Researcher: The binder covers a stretch of beta strands and adjoining loops on a single-stranded DNA-binding protein from Pseudonocardiaceae.

The target sequence is: MAIGETTVTVVGNISSEVFMKDTHSGSVAGFWLRSNERRYDKESGEWCNGRSLAVRVSCWRRLAENVRDSLSKGDPVVVSGRLYTTEFVTDGQSRTVTELEAQAVGPNLSWCTSGVQRNPRGRNRPDPGHGVGETAEPAMATASAA

The starting minibinder, 82 residues long, is: GPEEEALRGLAFFILFASPLSAEELLNLPDDEFAALAGQKKRRVESMSPEKQQALKDVGRDFEPKVMDALAEKIRRVLEAQQ

This is the structural model for those sequences.
């Protein structure tokens, strides 16, 4: 159980180029995500912008690699992860940035179609003595057949 | 050394997770920069060792002049806090 952490799901569009850097210790990727509410204004009779959210998303390791390989600026996405705020001052004015450390990122299929290519299983060759209790789980091996 | 590597990793994270450009960050008054750097330092310290190392690896080679300048500013403002 985490204390003080907030897990959220944000639906929106990638609103910047995707930054990506590979390292021997793992990959990191980042982008801006924007979520814009539309609402009907009864006085004007038109749809207009409502509330909006801009979030700086960070991705690590294989998620970072897969985002680079799969998604681009403009793409409709769903991001789930841990939410943070950074406060800072510029020109004497207090400002905030909302940050989201992603645990999962995917295309929002309400607005697009997408194929799926499953990750290869990462492999460190362990000694046979202590696997996870449900060893021989074939579900991972059969995913490539579907 | 280890301190310099950590400063470069933090410099990268400040730039990476900030809406400000490197120029804007370097032009911040020291007290404003120190507050931002402190928040980001606490965030990095709460990360897993693997993420901290990834930041160090990126900071070592990412835009060396920019990382040098930001790391020096971080060192200067953190020393002023003692």
């Amino acid at each position: 159980m985490a204390i003080g952490e907030t897990t959220v799901t944000v639906v929106g569009n990638i609103s910047s180029e995707v930054f990506m850097k590979d390292t021997h210790s793992g990959s990191v990727a980042g982008f801006w995500l924007r979520s814009n509410e539309r609402r009907y204004d009864k006085e004007s009779g038109e749809w207009c912008n409502g509330r909006s959210l801009a979030v700086r998303v960070s991705c690590w390791r294989r998620l970072a690699e897969n985002v680079r390989d799969s998604l681009s600026k403009g793409d409709p996405v769903v991001v789930s992860g841990r939410l943070y705020t950074t406060e800072f001052v510029t020109d004497g004015q207090s400002r905030t940035v909302t940050e989201l450390e992603a645990q999962a990122v995917g295309p929002n299929l309400s607005w697009c179609t997408s194929g799926v290519q499953r990750n290869p299983r990462g492999r460190n060759r362990p000694d046979p003595g202590h696997g996870v209790g449900e060893t021989a789980e074939p579900a991972m091996a059969t995913a490539s057949a579907a | 050394g280890p301190e310099e590597e950590a400063l470069r990793g933090l410099a990268f994270f400040i730039l990476f997770a900030s809406p400000l450009s490197a120029e804007e960050l370097l032009n911040l008054p020291d007290d404003e920069f120190a507050a931002l750097a402190g928040q980001k330092k606490r965030r990095v310290e709460s990360m897993s060792p693997e993420k901290q190392q990834a930041l160090k690896d990126v900071g070592r080679d990412f835009e060396p002049k920019v990382m040098d300048a930001l790391a020096e500013k971080i060192r200067r403002v953190l020393e002023a806090q003692q």

What is that surface like?

Modeller: It mixes aromatic side chains, including F19, W60 and F88, with polar and charged ones. The structures and binding effects here all come from calculation, not experiment. Each mutant of the binder is compared with the parent sequence, meaning the best design so far.

Researcher: What happens with E32L and R43F together, in helix 3?

Modeller: Predicted affinity falls sharply. E32 hydrogen-bonds to the backbone of target G92, while R43 lies against target Y84 and forms a salt bridge with E99. Neither replacement can make those polar bonds, and the mutant has no reliable placement. The swaps' separate effects are unknown.

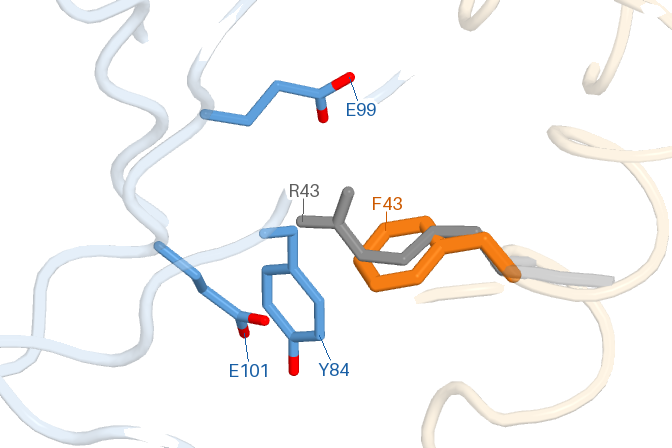
R43F is overlaid on the parent's pose, with the old side chain gray, the new one orange, and target Y84, E99 and E101 blue. The close-ups each come from a single predicted structure, whose polar contacts are dashed; some don't hold up in repeat predictions, and the text doesn't count them.

Researcher: And K51L, in helix 4?

Modeller: It is expected to hurt badly. K51 rests on target W60 and pairs with E101, although the target's positive R82 is close. With leucine no dependable complex emerges, suggesting that the salt bridge outweighs that repulsion.

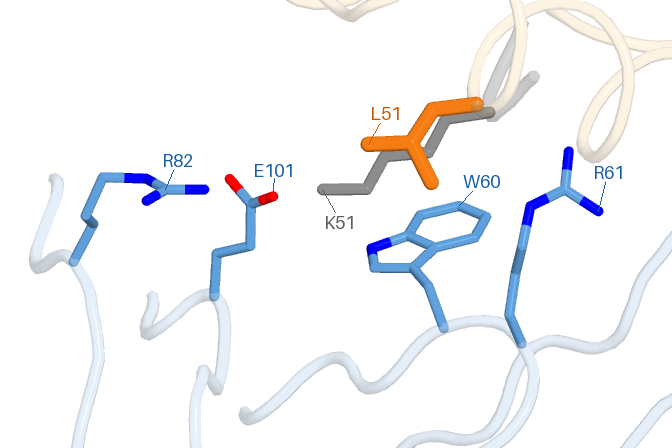
K51L is shown with target W60, R61, R82 and E101.

Researcher: What about L28S, in a loop?

Modeller: The predicted effect is negative. Leucine touches target T90, whereas serine has no lasting partner. Binder L20 also loses T90, and new contacts from binder E32 to target T90 and D91 apparently fail to compensate.

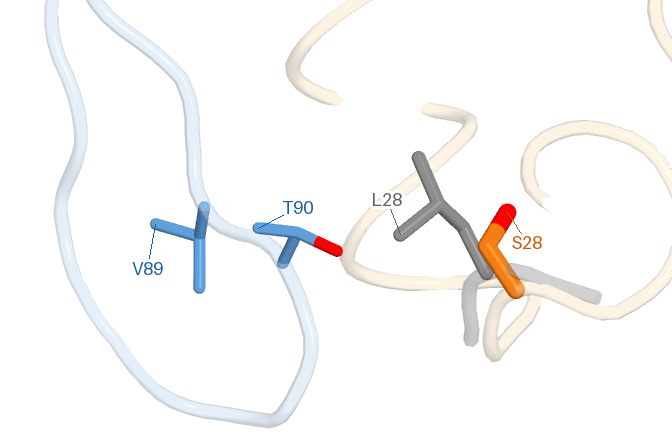
L28S appears beside target V89 and T90.

Researcher: How do K40R and D57Y fare together?

Modeller: Predicted affinity drops steeply. K40, in helix 3, hydrogen-bonds to target T86 and pairs with E99. D57, in helix 4, touches target T23 and hydrogen-bonds to S25. Both replacements are bulkier, and either could explain why the mutant's position becomes uncertain.

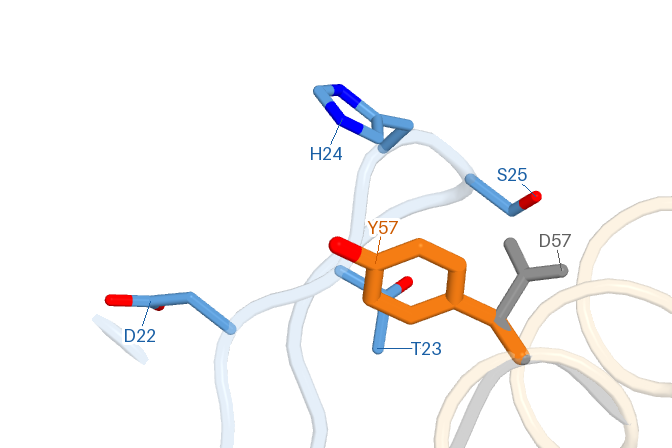
D57Y is overlaid on the parent's pose near target D22, T23, H24 and S25.

Researcher: And K40R alone?

Modeller: Its predicted effect is strongly negative too, leaving no convincing binding mode. Arginine keeps the charge, so the site between target T86 and E99 probably depends on lysine's size or bonding geometry.

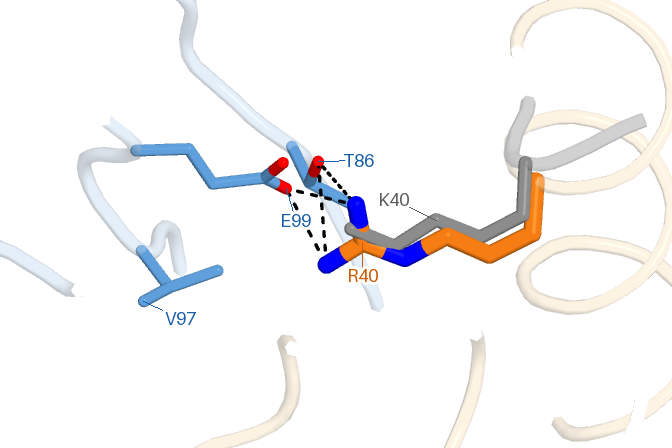
K40R is drawn with target T86, V97 and E99.

Researcher: What does L55M do in helix 4?

Modeller: It is expected to hurt greatly. L55 sits against target W60, and the methionine mutant cannot be placed reliably. Both are hydrophobic, but branched leucine may fit the ring better than a longer, more flexible chain.

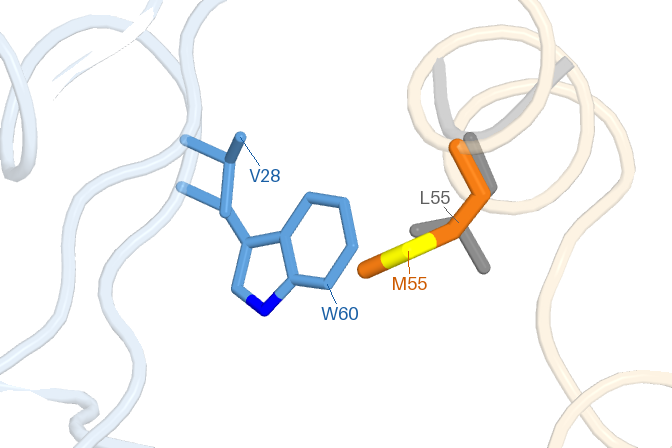
L55M appears with target V28 and W60.

Researcher: And the loop swap F62S?

Modeller: Predicted affinity rises, and this mutant becomes the parent sequence. F62 leans on target F19, while serine only grazes target K21. These contacts do not explain the gain.

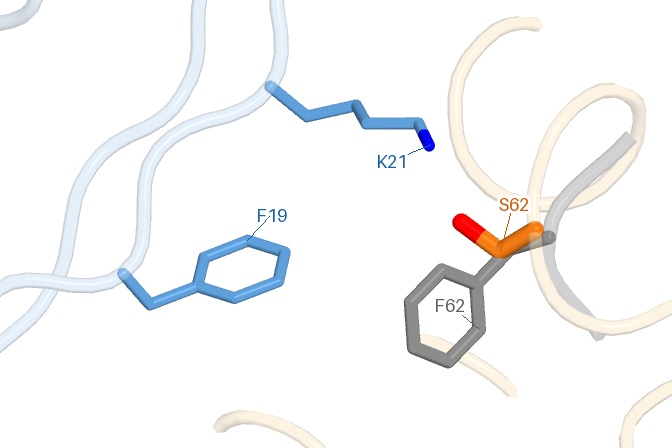
F62S is shown near target F19 and K21.

Researcher: What about K51G?

Modeller: The predicted effect is severely negative, with no trustworthy placement. Glycine removes the side chain that meets target W60 and E101, and may loosen the helix. Like leucine it lacks the positive charge, a plausible shared cause.

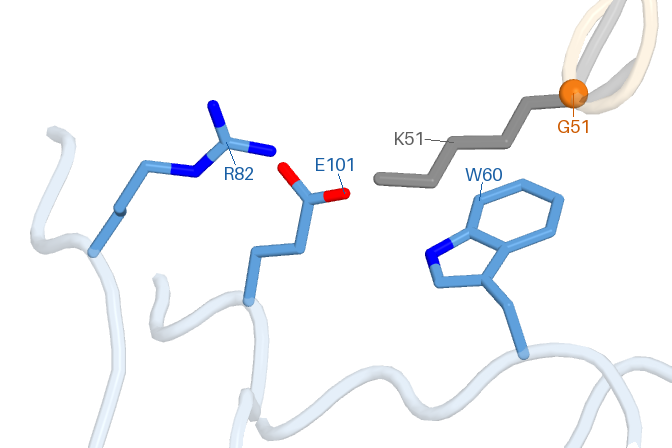
K51G is overlaid on the parent's pose beside target W60, R82 and E101.

Researcher: How does F12L fare, in helix 1?

Modeller: Predicted affinity falls a long way. Binder F12 meets target F19, one aromatic ring against another, and with leucine the complex is poorly defined. Hydrophobicity without the broad ring seems insufficient.

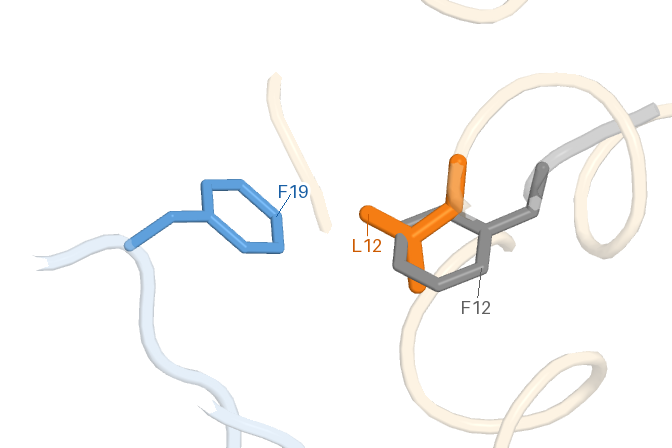
F12L is drawn beside target F19.

Researcher: And E32S with M47V?

Modeller: The pair is expected to hurt severely. E32 reaches target V89 and G92, while M47, in a binder loop, touches target W60. The shorter replacements may fall short of those partners, but the mutant has no settled placement and neither swap is isolated.

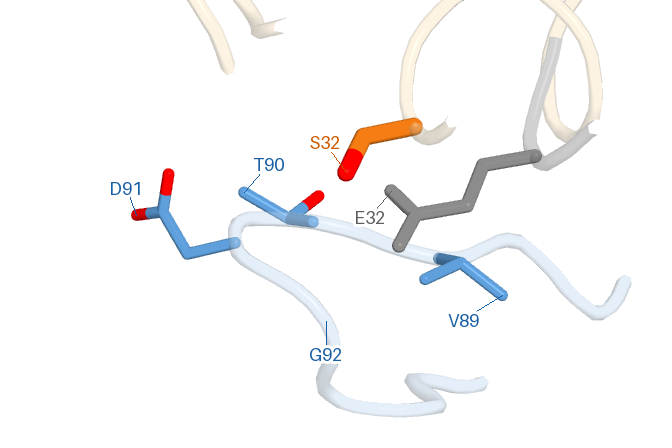
E32S appears with target V89, T90, D91 and G92.

Researcher: What about F16I with L36V?

Modeller: The predicted effect is strongly negative, leaving the binding mode unresolved. F16, in helix 1, spreads across target F19, V28, A29, G30 and S58, while L36, in helix 3, meets target F88. Isoleucine may cover the first patch poorly, though this mutant cannot separate the swaps.

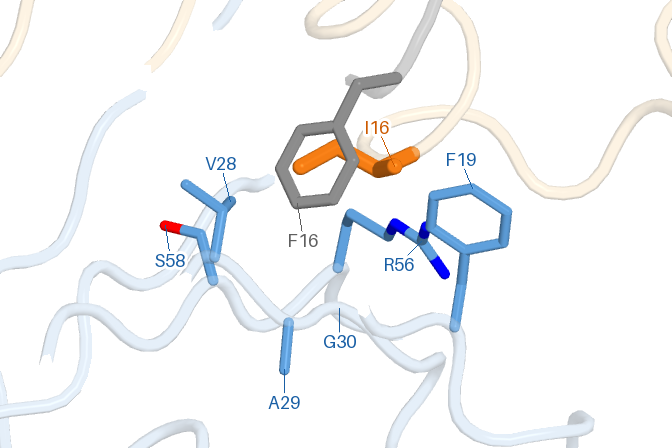
F16I is shown among target F19, V28, A29, G30, R56 and S58.

Researcher: And P19W, in a loop?

Modeller: Predicted affinity plunges. The binder's proline nestles against target W32, F88 and V97, and the mutant finds no reliable fit. Tryptophan may be too large, and it also removes proline's restraint on the backbone.

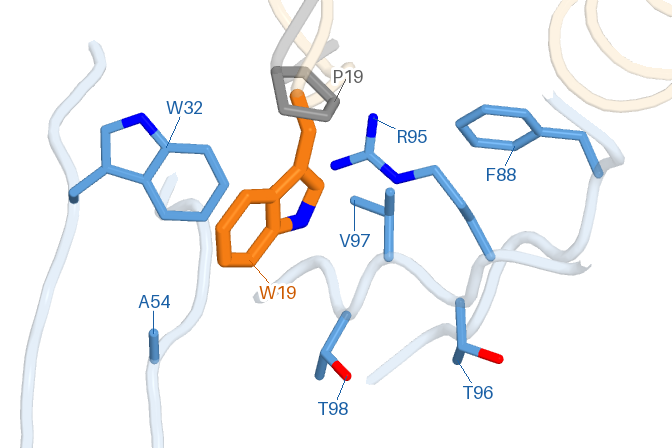
P19W is drawn with nearby target residues, including W32, F88 and V97.

Researcher: What does K40I do?

Modeller: It is expected to hurt a great deal, and the binder's position is again uncertain. Isoleucine can neither hydrogen-bond to target T86 nor pair with E99. Taken with K40R, this suggests that both lysine's charged tip and its shape matter.

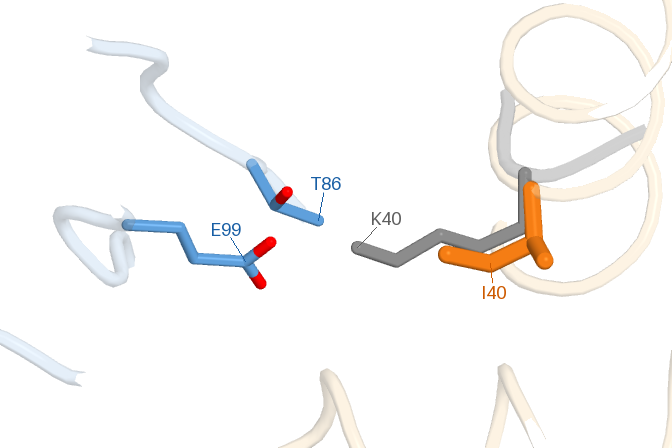
K40I appears beside target T86 and E99.

Researcher: And D57L?

Modeller: The predicted effect is heavily negative, with no credible complex. Aspartate touches target T23 and hydrogen-bonds to S25. Leucine has a similar branched shape but cannot make that bond, which probably explains the loss.

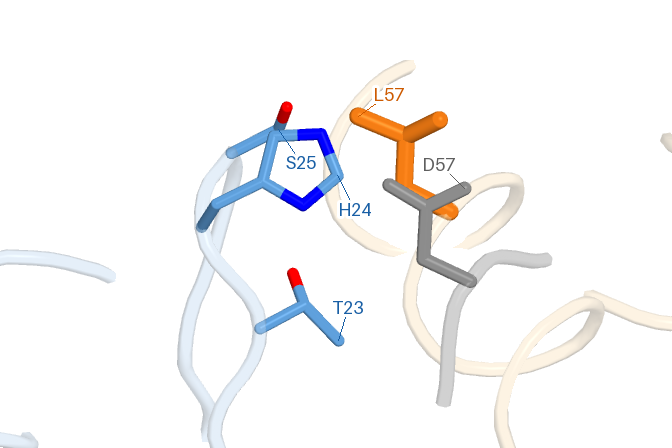
D57L is shown with target T23, H24 and S25.

Researcher: What about A54I, in helix 4?

Modeller: Predicted affinity rises sharply, and the swap joins F62S in the parent sequence. Alanine only skims the surface, whereas isoleucine settles against target S25, G26, V28 and W60. Binder F12 also gains target V28. Filling this space apparently outweighs losing the salt bridge from binder E50 to target R61 and the hydrogen bond from binder E32 to target G92.

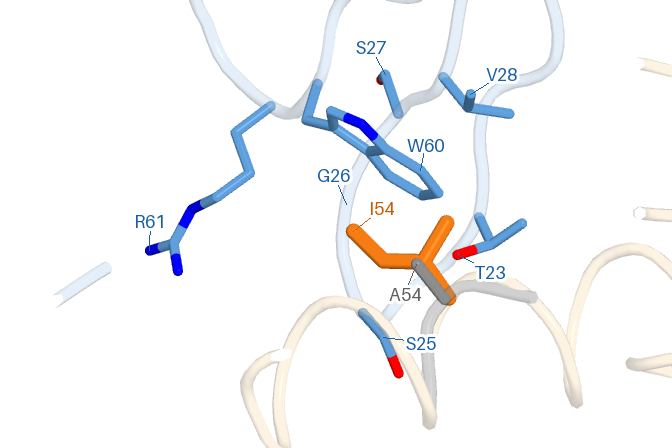
A54I appears amid target residues including S25, G26, V28 and W60.

Researcher: And N27A, in helix 2?

Modeller: Predicted affinity is essentially unchanged, so the parent sequence stays. Neither side chain makes a persistent target contact, although binder Q39 picks up packing against target E87.

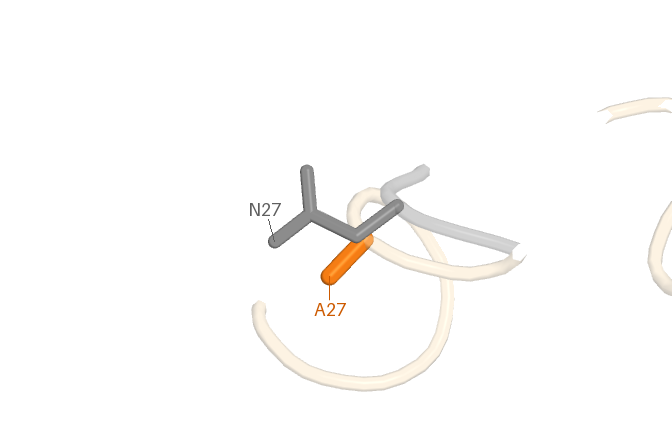
N27A is shown with no target residue close enough to draw.

Researcher: How does R43S fare?

Modeller: The predicted effect is about neutral, and the swap is not kept. Serine gives up the salt bridge to target E99 and only brushes Y84, so arginine seems dispensable in this parent. The earlier loss with E32L and R43F could reflect E32L, phenylalanine's bulk or the different parent.

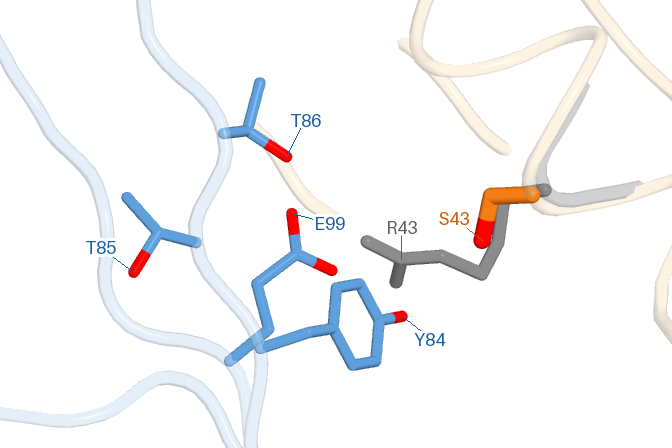
R43S is drawn near target Y84, T85, T86 and E99.

Researcher: What about L36V with V58A?

Modeller: They are expected neither to help nor to hurt, and are not carried forward. V36 still meets target F88. In helix 4, A58 retains only a faint touch on target K21, which binder F12 now contacts. This points toward F16I as the earlier problem, although the parent has since changed.

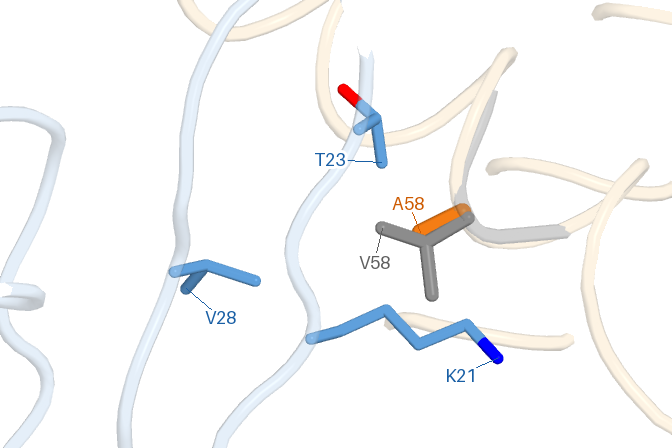
V58A appears with target K21, T23 and V28.

Researcher: And A17T with Q39M?

Modeller: The pair is expected to help, and both enter the parent sequence. In helix 1, threonine rests against target E99, which alanine scarcely reaches. In helix 3, methionine trades glutamine's hydrogen bond to the backbone of target E87 for packing on T86 and E87. Elsewhere, binder F13, F16 and E32 gain contacts, while binder P19 and L20 lose target F88, and L20 also loses T90. Neither swap can be credited alone.

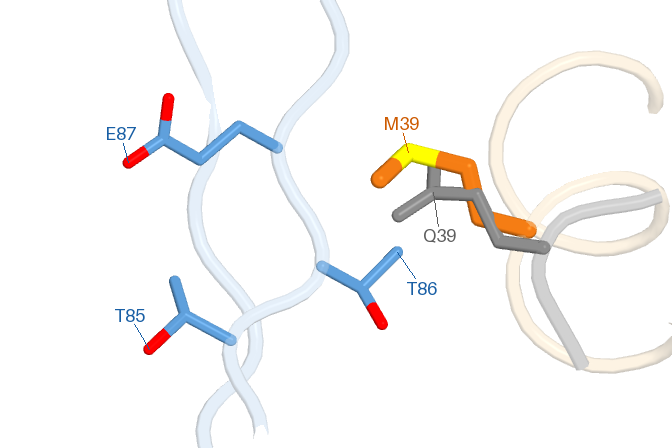
Q39M is shown beside target T85, T86 and E87.

Researcher: Which design ranks best overall?

Modeller: The one carrying A17T, Q39M, A54I and F62S. Its predicted affinity is far above the starting design's, and its interface is modelled with confidence.

Its sequence is: GPEEEALRGLAFFILFTSPLSAEELLNLPDDEFAALAGMKKRRVESMSPEKQQILKDVGRDSEPKVMDALAEKIRRVLEAQQ

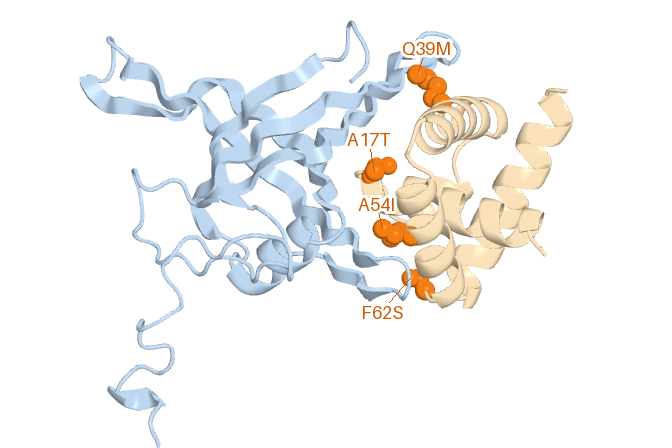
The final complex shows the target in pale blue and the binder in pale orange, with side chains that differ from the start as orange spheres.

Researcher: So what does this target want from a binder?

Modeller: The predictions favor close hydrophobic cover of target F19, V28 and W60, with phenylalanines at binder positions 12 and 16, isoleucine at 54 and leucine at 55. They also favor a compact proline at binder 19, against target W32 and V97. Around that packing, they prefer binder K40 by target T86, binder K51 paired with target E101, and binder D57 hydrogen-bonded to target S25.

Elsewhere on the binder, serine is favored over phenylalanine at 62, leucine over serine at 28, and T17 with M39 as a pair. Positions 27, 36, 43 and 58 tolerate the smaller residues tried once I54 is present. The predictions argue against making the polar anchors hydrophobic, crowding the proline site, or assuming that conservative swaps such as K40R and L55M are safe.